# A helical minibinder for a RelE/ParE family toxin

The target, a type II toxin-antitoxin system RelE/ParE family toxin from Bacillota: MRVQWRSSAIKSLLELDNWRASLELPSIAGYLKNTIHSYFEQQDFSVYIPGRHVLIRNLPVDLRMVLISVGKSDPYKVFYRIVDNSIEIFLIRHPNQRPL

The starting binder, 94 residues long: NEELSEEEAQEEEMRMWDRFFEANPDITLEDYERMPKKDIVKLYDRTAGYEGVSEEEVEKIAEEVLRELEEMGVKDILSFLRNLAKVVRRRLNQ

Here is the predicted structure of the unmutated complex.
Amino acid sequence: MRVQWRSSAIKSLLELDNWRASLELPSIAGYLKNTIHSYFEQQDFSVYIPGRHVLIRNLPVDLRMVLISVGKSDPYKVFYRIVDNSIEIFLIRHPNQRPL
Amino acid sequence: NEELSEEEAQEEEMRMWDRFFEANPDITLEDYERMPKKDIVKLYDRTAGYEGVSEEEVEKIAEEVLRELEEMGVKDILSFLRNLAKVVRRRLNQ
């Protein structure tokens, strides 16, 4: 399946790096993008659709949230849907970030 | 003489991104990766809040912003976008 990053997901990656900068931590957005791409490329969606359904204000109603580990840190929340044989990514959050 | 705190600068950058994404809702990250970088800058400048700029001025501003980003050595698209917001914010606040 093709992975597509929607504007909301791009914004959330930029916000994440700003949040990390405020904690004097290095940028992770590029590494996280590659890790998430790799995660979805390895999934067999004919067998299993990972994550649970969630409702997020101003985003599609058919989103799923999945937890994706990046290195040894706590997993990141990744909000996505499947449309026309593509993976659309809408939002990325660290569990310690403030809710949107 | 006003200096923005890091938090205030980040908030301004996020508001600028909100305006940009509202004007360009269907452009994906993959689209940005294929676009010439100058075209990304020109597109960003149109919503950034420059007042009374002609198309020729948009072109010149985009060239200056792009040159600054190239001098920073930015290679990947996400780093480019992040620094684009910082460069444009600084220029608007001069």
């Amino acid at each position: 399946m093709r992975v597509q990053w929607r504007s909301s997901a791009i914004k959330s990656l930029l916000e994440l790096d700003n949040w990390r900068a405020s904690l004097e931590l290095p940028s992770i957005a590029g590494y996280l993008k590659n890790t998430i791409h790799s995660y979805f490329e390895q999934q067999d969606f004919s067998v299993y659709i990972p994550g649970r359904h969630v409702l997020i204000r101003n985003l599609p109603v058919d989103l799923r949230m999945v937890l994706i580990s990046v290195g040894k840190s706590d997993p990141y929340k990744v909000f996505y849907r499947i449309v026309d044989n593509s993976i659309e990514i809408f939002l990325i959050r660290h569990p310690n970030q403030r809710p949107l | 003489n006003e200096e923005l705190s890091e938090e205030e600068a980040q908030e301004e950058e996020m508001r600028m991104w909100d305006r940009f994404f509202e004007a360009n809702p269907d452009i994906t990250l993959e689209d940005y990766e294929r676009m010439p970088k100058k075209d990304i800058v020109k597109l960003y400048d149109r919503t950034a809040g420059y007042e009374g700029v002609s198309e020729e001025e948009v072109e010149k501003i985009a060239e200056e912003v792009l040159r600054e980003l190239e001098e920073m050595g930015v290679k990947d698209i996400l780093s480019f976008l992040r620094n684009l917001a910082k460069v444009v914010r600084r220029r608007l606040n001069q």

The site lay near the target's N-terminus. It took in strand residues R2, Q4 and W5, loop residues R6 and S27, a helical face from S7 to N18, and A29, G30 and K33 on another helix. The binder met it with helices 1, 2 and 5 and the loop between the first two. Every structure and binding outcome described here was computed, and none was measured.

Each design was made from the best one so far, called the baseline, and compared with it. Replacement positions always refer to the binder.

## Helix 1 beside target S7 and N18

The first design combined F to N at position 21 with V to T at position 65. F21, in helix 1, had rested against target S7, I10 and K11, while V65, in helix 4, had no lasting contact with the target. For this pair, predicted binding improved, and the design became the baseline.

N21 lay against S7 only, and T65 stayed out of the interface. Binder W17 and D18 gained close contact with target K11, and binder I27 formed a hydrogen bond between its backbone and that of S7, although binder M14 lost target L14. A small polar side chain may have suited the serine better than a phenyl ring and let its neighbours settle, but neither replacement was tested alone.

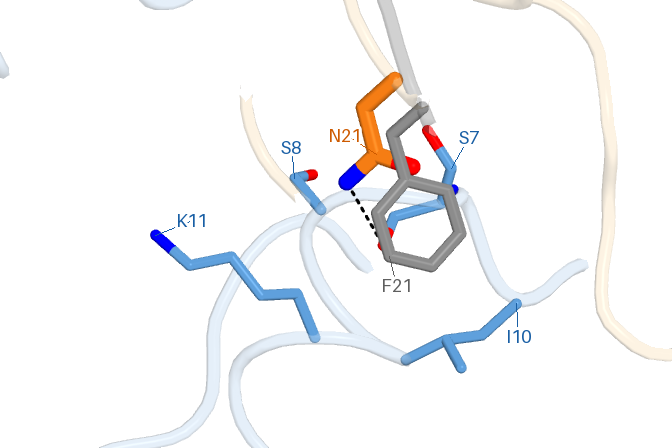
F to N at position 21 beside target S7, S8, I10 and K11, with the old side chain gray, the new one orange and target residues blue. In every panel, a dashed line is a polar contact in that particular model; the description keeps to bonds found in a majority of the models.

Next came E to S at position 13, in helix 1, where the glutamate had only grazed target N18. Against the target, this made for a worse binder in the prediction, and the baseline stood. S13 had no steady contact, and a distant salt bridge between binder E30 and target R2 disappeared. Serine favors helices less than glutamate does, which may have mattered more than the faint contact.

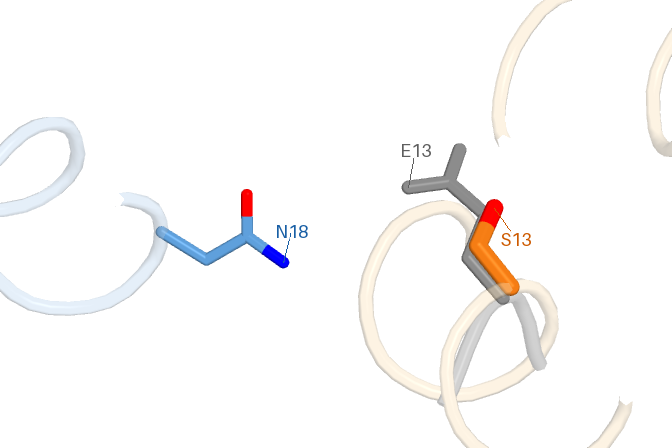
E to S at position 13, shown with target N18.

## Helices 2 and 5 around target K33

In helix 5, L to Q at position 78 was paired with R to Y at position 82. L78 had nestled against target L13, A29 and K33, and R82 had lain along target D17 and hydrogen-bonded to N18. Together they made predicted binding much weaker, and the model could not place the binder with confidence. A polar amide on a largely nonpolar patch and the loss of a positive charge beside D17 were both plausible causes.

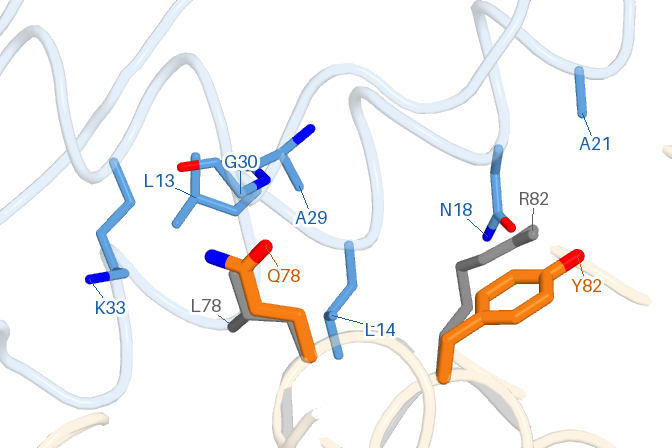
L to Q at position 78 and R to Y at position 82, laid onto the baseline pose near target L13, L14, N18, A29 and K33.

Another design joined M to K at position 14 with L to D at position 29. M14, in helix 1, had touched target K11 and E15. L29, in helix 2, had covered target W5, I10 and K33 and shared a backbone hydrogen bond with W5. The computed consequence was a large loss of binding, with no reliable arrangement of the complex. Burying a carboxylate against W5 and I10 was probably costly, and the new lysine may also have been repelled by K11.

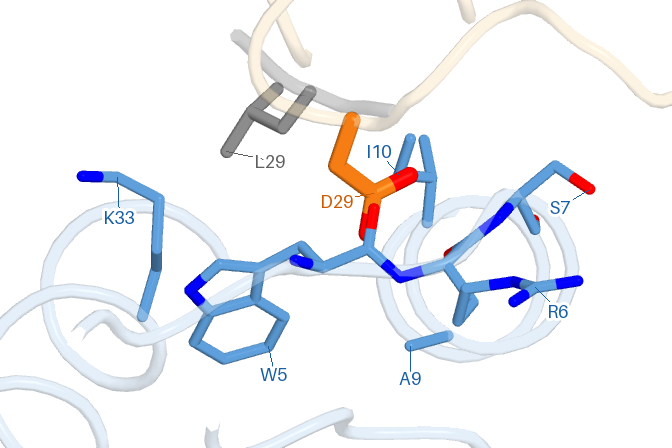
L to D at position 29, laid onto the baseline pose among target W5, R6, S7, I10 and K33.

The same two residues, with the same baseline contacts, were then replaced differently: M to F at position 14 and L to E at position 29. This too made for a far poorer predicted binder, with no dependable pose. Both designs put an acid at position 29, suggesting that the nearby K33 could not compensate for lost hydrophobic contact. Position 14 changed each time, however, so the blame could not be assigned.

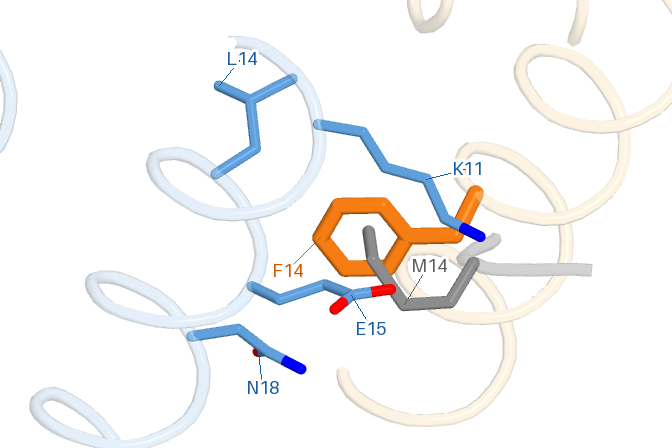
M to F at position 14, shown with target K11, L14, E15 and N18.

## The polar rim at target K11, R2 and N18

D to N at position 18 changed a helix 1 residue that had leaned on target K11 and formed a salt bridge with it. The replacement made modelled binding much weaker and left the binder's placement uncertain. Asparagine is nearly the same shape as aspartate but neutral, so the charge pairing was probably what mattered.

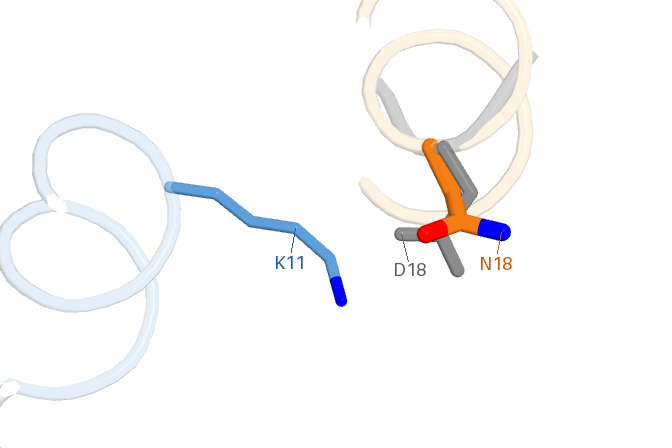
D to N at position 18, shown with target K11.

The following design carried E to D at position 30 and L to F at position 81. E30, in helix 2, had formed the salt bridge to target R2, and L81, in helix 5, had brushed target I10 and L14. Predicted binding worsened greatly.

D30 kept the salt bridge, and F81 pressed against I10. Binder T28 reached target Q4, while binder R82 shifted to touch L14 and pair with the charge of D17. These contacts did not explain the loss, though the larger ring may have crowded the binder's helices.

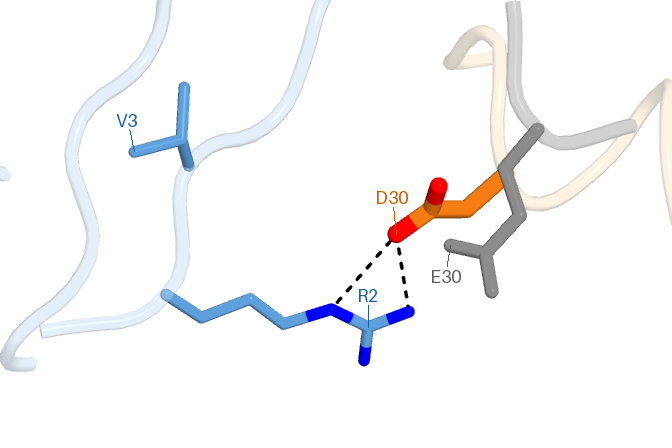
E to D at position 30, shown with target R2 and V3.

Q to N at position 10 was tried with L to D at position 78. Q10, in helix 1, had rested on target N18, and L78 on target L13, A29 and K33. The result was a far worse binder by computation, and no trustworthy pose emerged. As with glutamine earlier, a polar group at position 78 probably suited that patch poorly, although the shorter side chain at position 10 could have contributed.

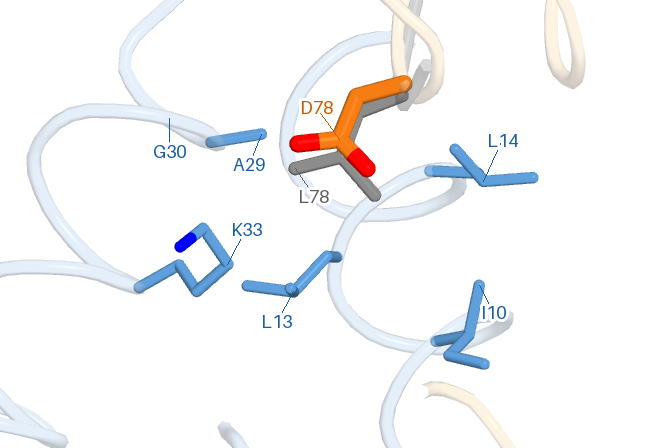
L to D at position 78, laid onto the baseline pose among target I10, L13, L14, A29, G30 and K33.

Two helix 1 replacements followed, E to Q at position 13 and N to D at position 21. The old residues had skimmed target N18 and lain against target S7, respectively. The pair made predicted binding much weaker.

Q13 hydrogen-bonded to N18, and D21 hydrogen-bonded to S7 while staying close against it. Binder W17 gained target I10, binder E33 paired with K33, and binder E30 traded its R2 salt bridge for a hydrogen bond to the W5 backbone. Binder R82 lost its bond to N18. The new contacts did not account for the outcome, and they showed that added hydrogen bonds need not improve a prediction.

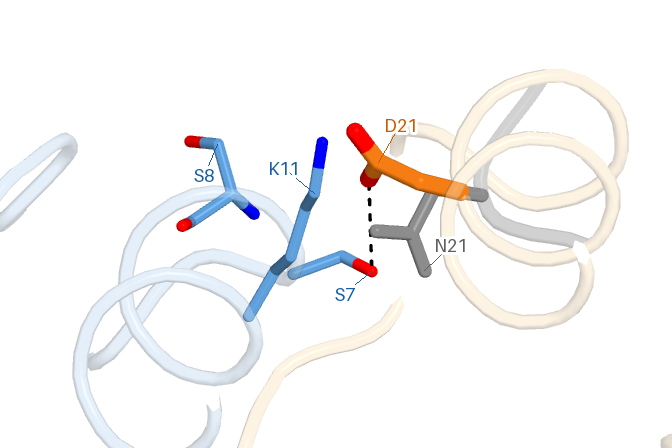
N to D at position 21, shown with target S7, S8 and K11.

With D to Y at position 18, the salt-bridge partner of target K11 became an aromatic residue. Computed binding fell sharply, and the model settled on no convincing complex. A ring can lie along a lysine, but tyrosine, like asparagine, lacks a negative charge. That shared deficit was the simplest explanation for both results.

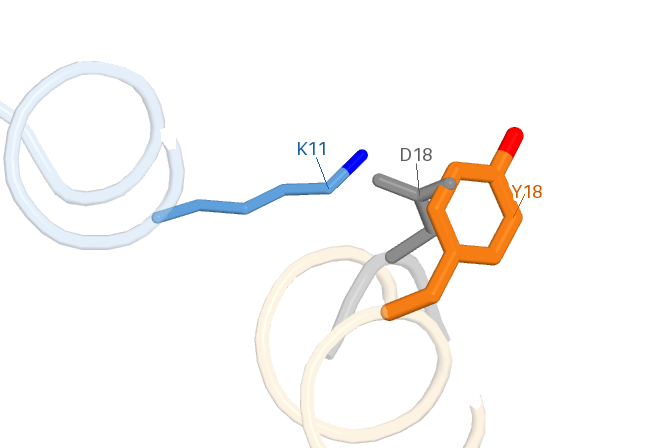
D to Y at position 18, shown with target K11.

E to N at position 13 again replaced the glutamate at the fringe of target N18. It made for a much worse predicted binder. N13 held no steady contact, binder E30 lost target R2, and binder R82 lost both D17 and N18. Changes so far away suggested an indirect effect, perhaps through the stability of helix 1 or the binder's charge balance.

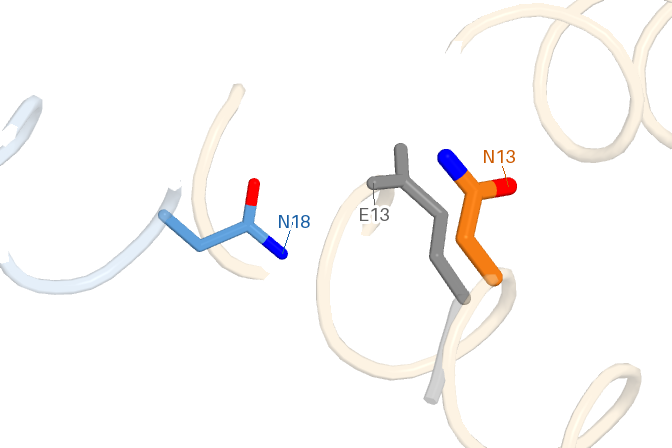
E to N at position 13, shown with target N18.

Q to E at position 10 put a charge on the side chain that had rested on target N18. This made binding much weaker in the model. E10 still touched N18, while binder R82 exchanged its hydrogen bond to N18 for a salt bridge with D17. Another acid near target E15 and D17 may have been unfavorable, but the contacts alone gave no clear cause.

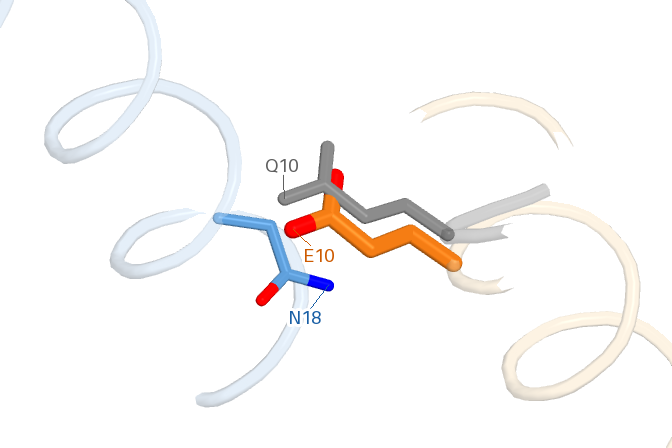
Q to E at position 10, shown with target N18.

The next design combined E to D at position 13 with K to D at position 86, in helix 5. Both old residues had been at the edge of contact with target N18. Predicted binding worsened, and neither aspartate kept a lasting contact. Retaining the charge at position 13 was not enough here, perhaps because aspartate is shorter and less suited to a helix, though the charge reversal at position 86 could equally have been responsible.

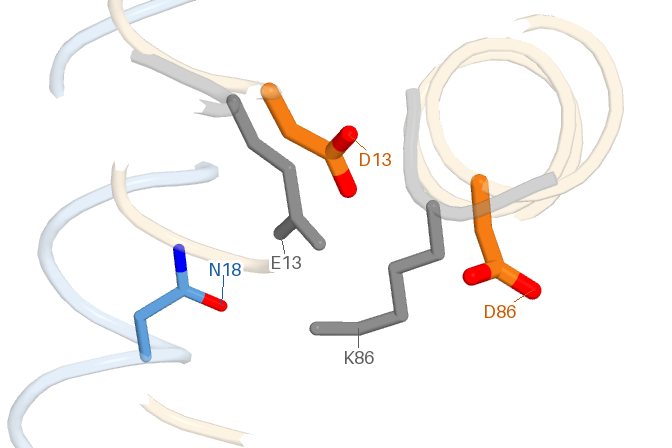
E to D at position 13 and K to D at position 86, shown with target N18.

## The surface from target W5 to L14

L to M at position 29 altered the helix 2 residue that had covered target W5, I10 and K33. Against the target, it made for a better predicted binder, and this design became the baseline.

M29 kept the backbone hydrogen bond to W5 and the contacts with I10 and K33, but no longer lay against W5. Binder Y32 moved from I10 to S7, and binder R82 gained L14 and a salt bridge with D17. Binder L78 lost L13, and D18 lost its close packing with K11 while keeping the salt bridge. Methionine is hydrophobic, unlike the acids tried here, and its flexible, unbranched chain may have let the surrounding residues fit better.

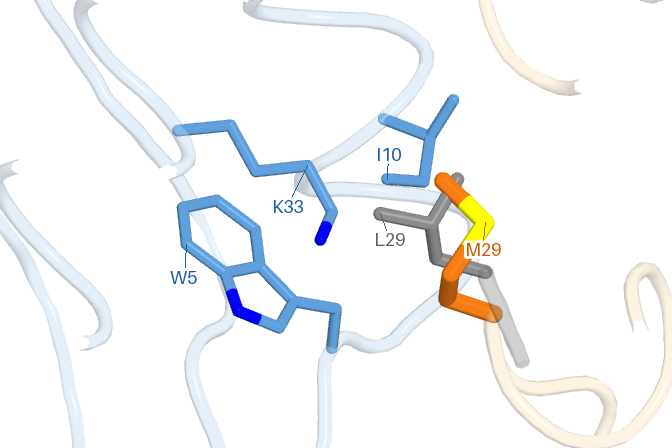
L to M at position 29, shown with target W5, I10 and K33.

W to E at position 17 was then combined with P to E at position 25. W17, in helix 1, had lain across target K11 and L14, and the backbone of loop residue P25 had hydrogen-bonded to target R6. The pair made predicted binding far weaker, with no well-defined pose. Removing the indole probably uncovered L14, and removing the proline may have loosened the loop, but the two effects could not be separated.

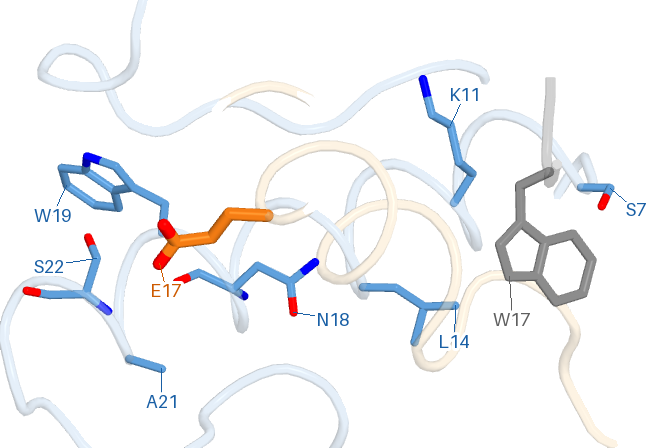
W to E at position 17, laid onto the baseline pose near target S7, K11, L14 and N18.

L to Y at position 78 enlarged a residue that in this baseline touched target I10 and A29. Modelled binding worsened, and the leucine stayed.

Y78 reached target L13, L14 and A29 and hydrogen-bonded to D17 and the L13 backbone. Binder M14 regained L14 and M29 regained W5, but binder Y32 returned to I10, giving up its hydrogen bond and close contact with S7. The ring may have been bulky enough to shift the interface. Leucine was preferred over every alternative tried, consistent with a patch suited to a medium-sized nonpolar group.

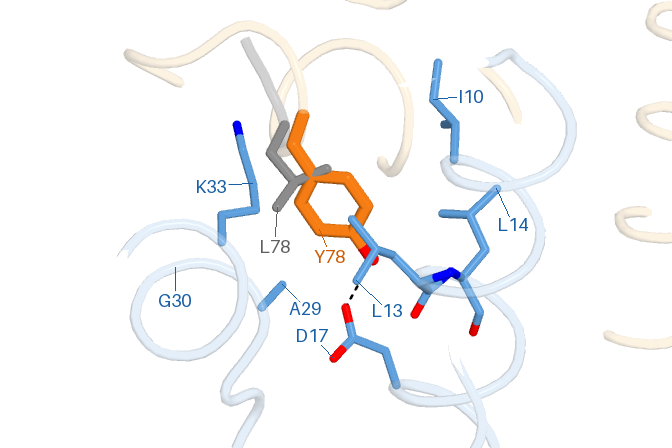
L to Y at position 78, shown with target I10, L13, L14, D17 and A29.

T to S at position 28 removed a methyl group from a loop residue in glancing contact with target W5, R6 and S7. It made for a far worse binder in the prediction. S28 lightly touched Q4, W5 and I10, while binder D18 closed on K11 and Y32 gained I10. These contacts did not explain so large a drop. The branched threonine may have steadied the loop between I27 and M29, whose backbones both bonded to the target.

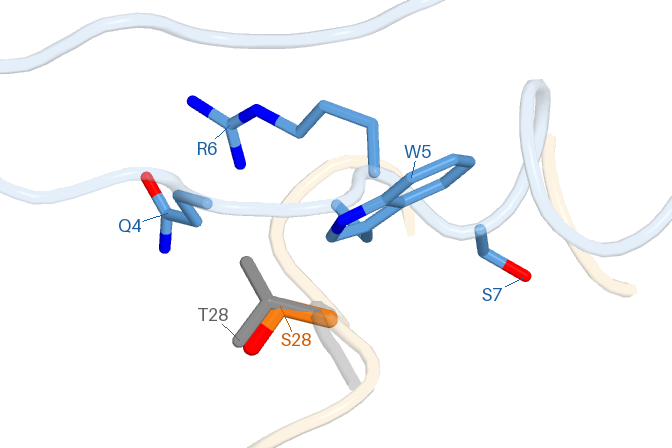
T to S at position 28, shown with target Q4, W5, R6 and S7.

## What the target asked of a binder

The best design carried F to N at position 21, V to T at position 65 and L to M at position 29. Its predicted binding was far better than that of the starting binder, and its interface was modelled with confidence.

Its sequence: NEELSEEEAQEEEMRMWDRFNEANPDITMEDYERMPKKDIVKLYDRTAGYEGVSEEEVEKIAEETLRELEEMGVKDILSFLRNLAKVVRRRLNQ

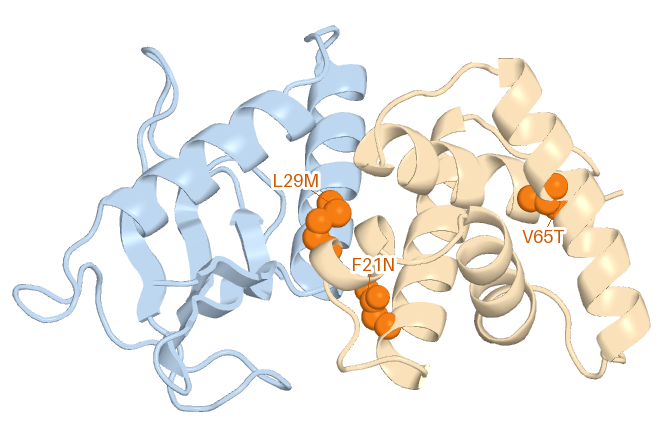
The final complex, with the target pale blue, the binder pale orange and the side chains that differ from the start as orange spheres.

The predictions favored a binder that followed target W5, R6 and S7 with backbone hydrogen bonds from M29, P25 and I27, respectively, and kept threonine at position 28. Binder N21 and Y32 added hydrogen bonds to S7. Nonpolar side chains covered the adjoining surface: flexible M29 against I10 and K33, L78 against I10 and A29, W17 against K11 and L14, and M14 against K11 and E15.

At the rim, the predictions favored an acid at position 18 for target K11, neutral glutamine at position 10 beside N18, and glutamate at position 13 despite its faint contact. R82 supplied a positive partner for target D17. Support for the side chains at positions 14, 17, 21, 25 and 82 was less direct, since they were only changed in pairs.

The predictions argued against neutralizing position 18, adding an acid at position 10, shortening position 13 or 28, and putting tyrosine at position 78. Paired replacements also warned against acids at positions 17, 29 and 78. Extra contacts alone were a poor guide, since several designs gained them while predicted binding fell.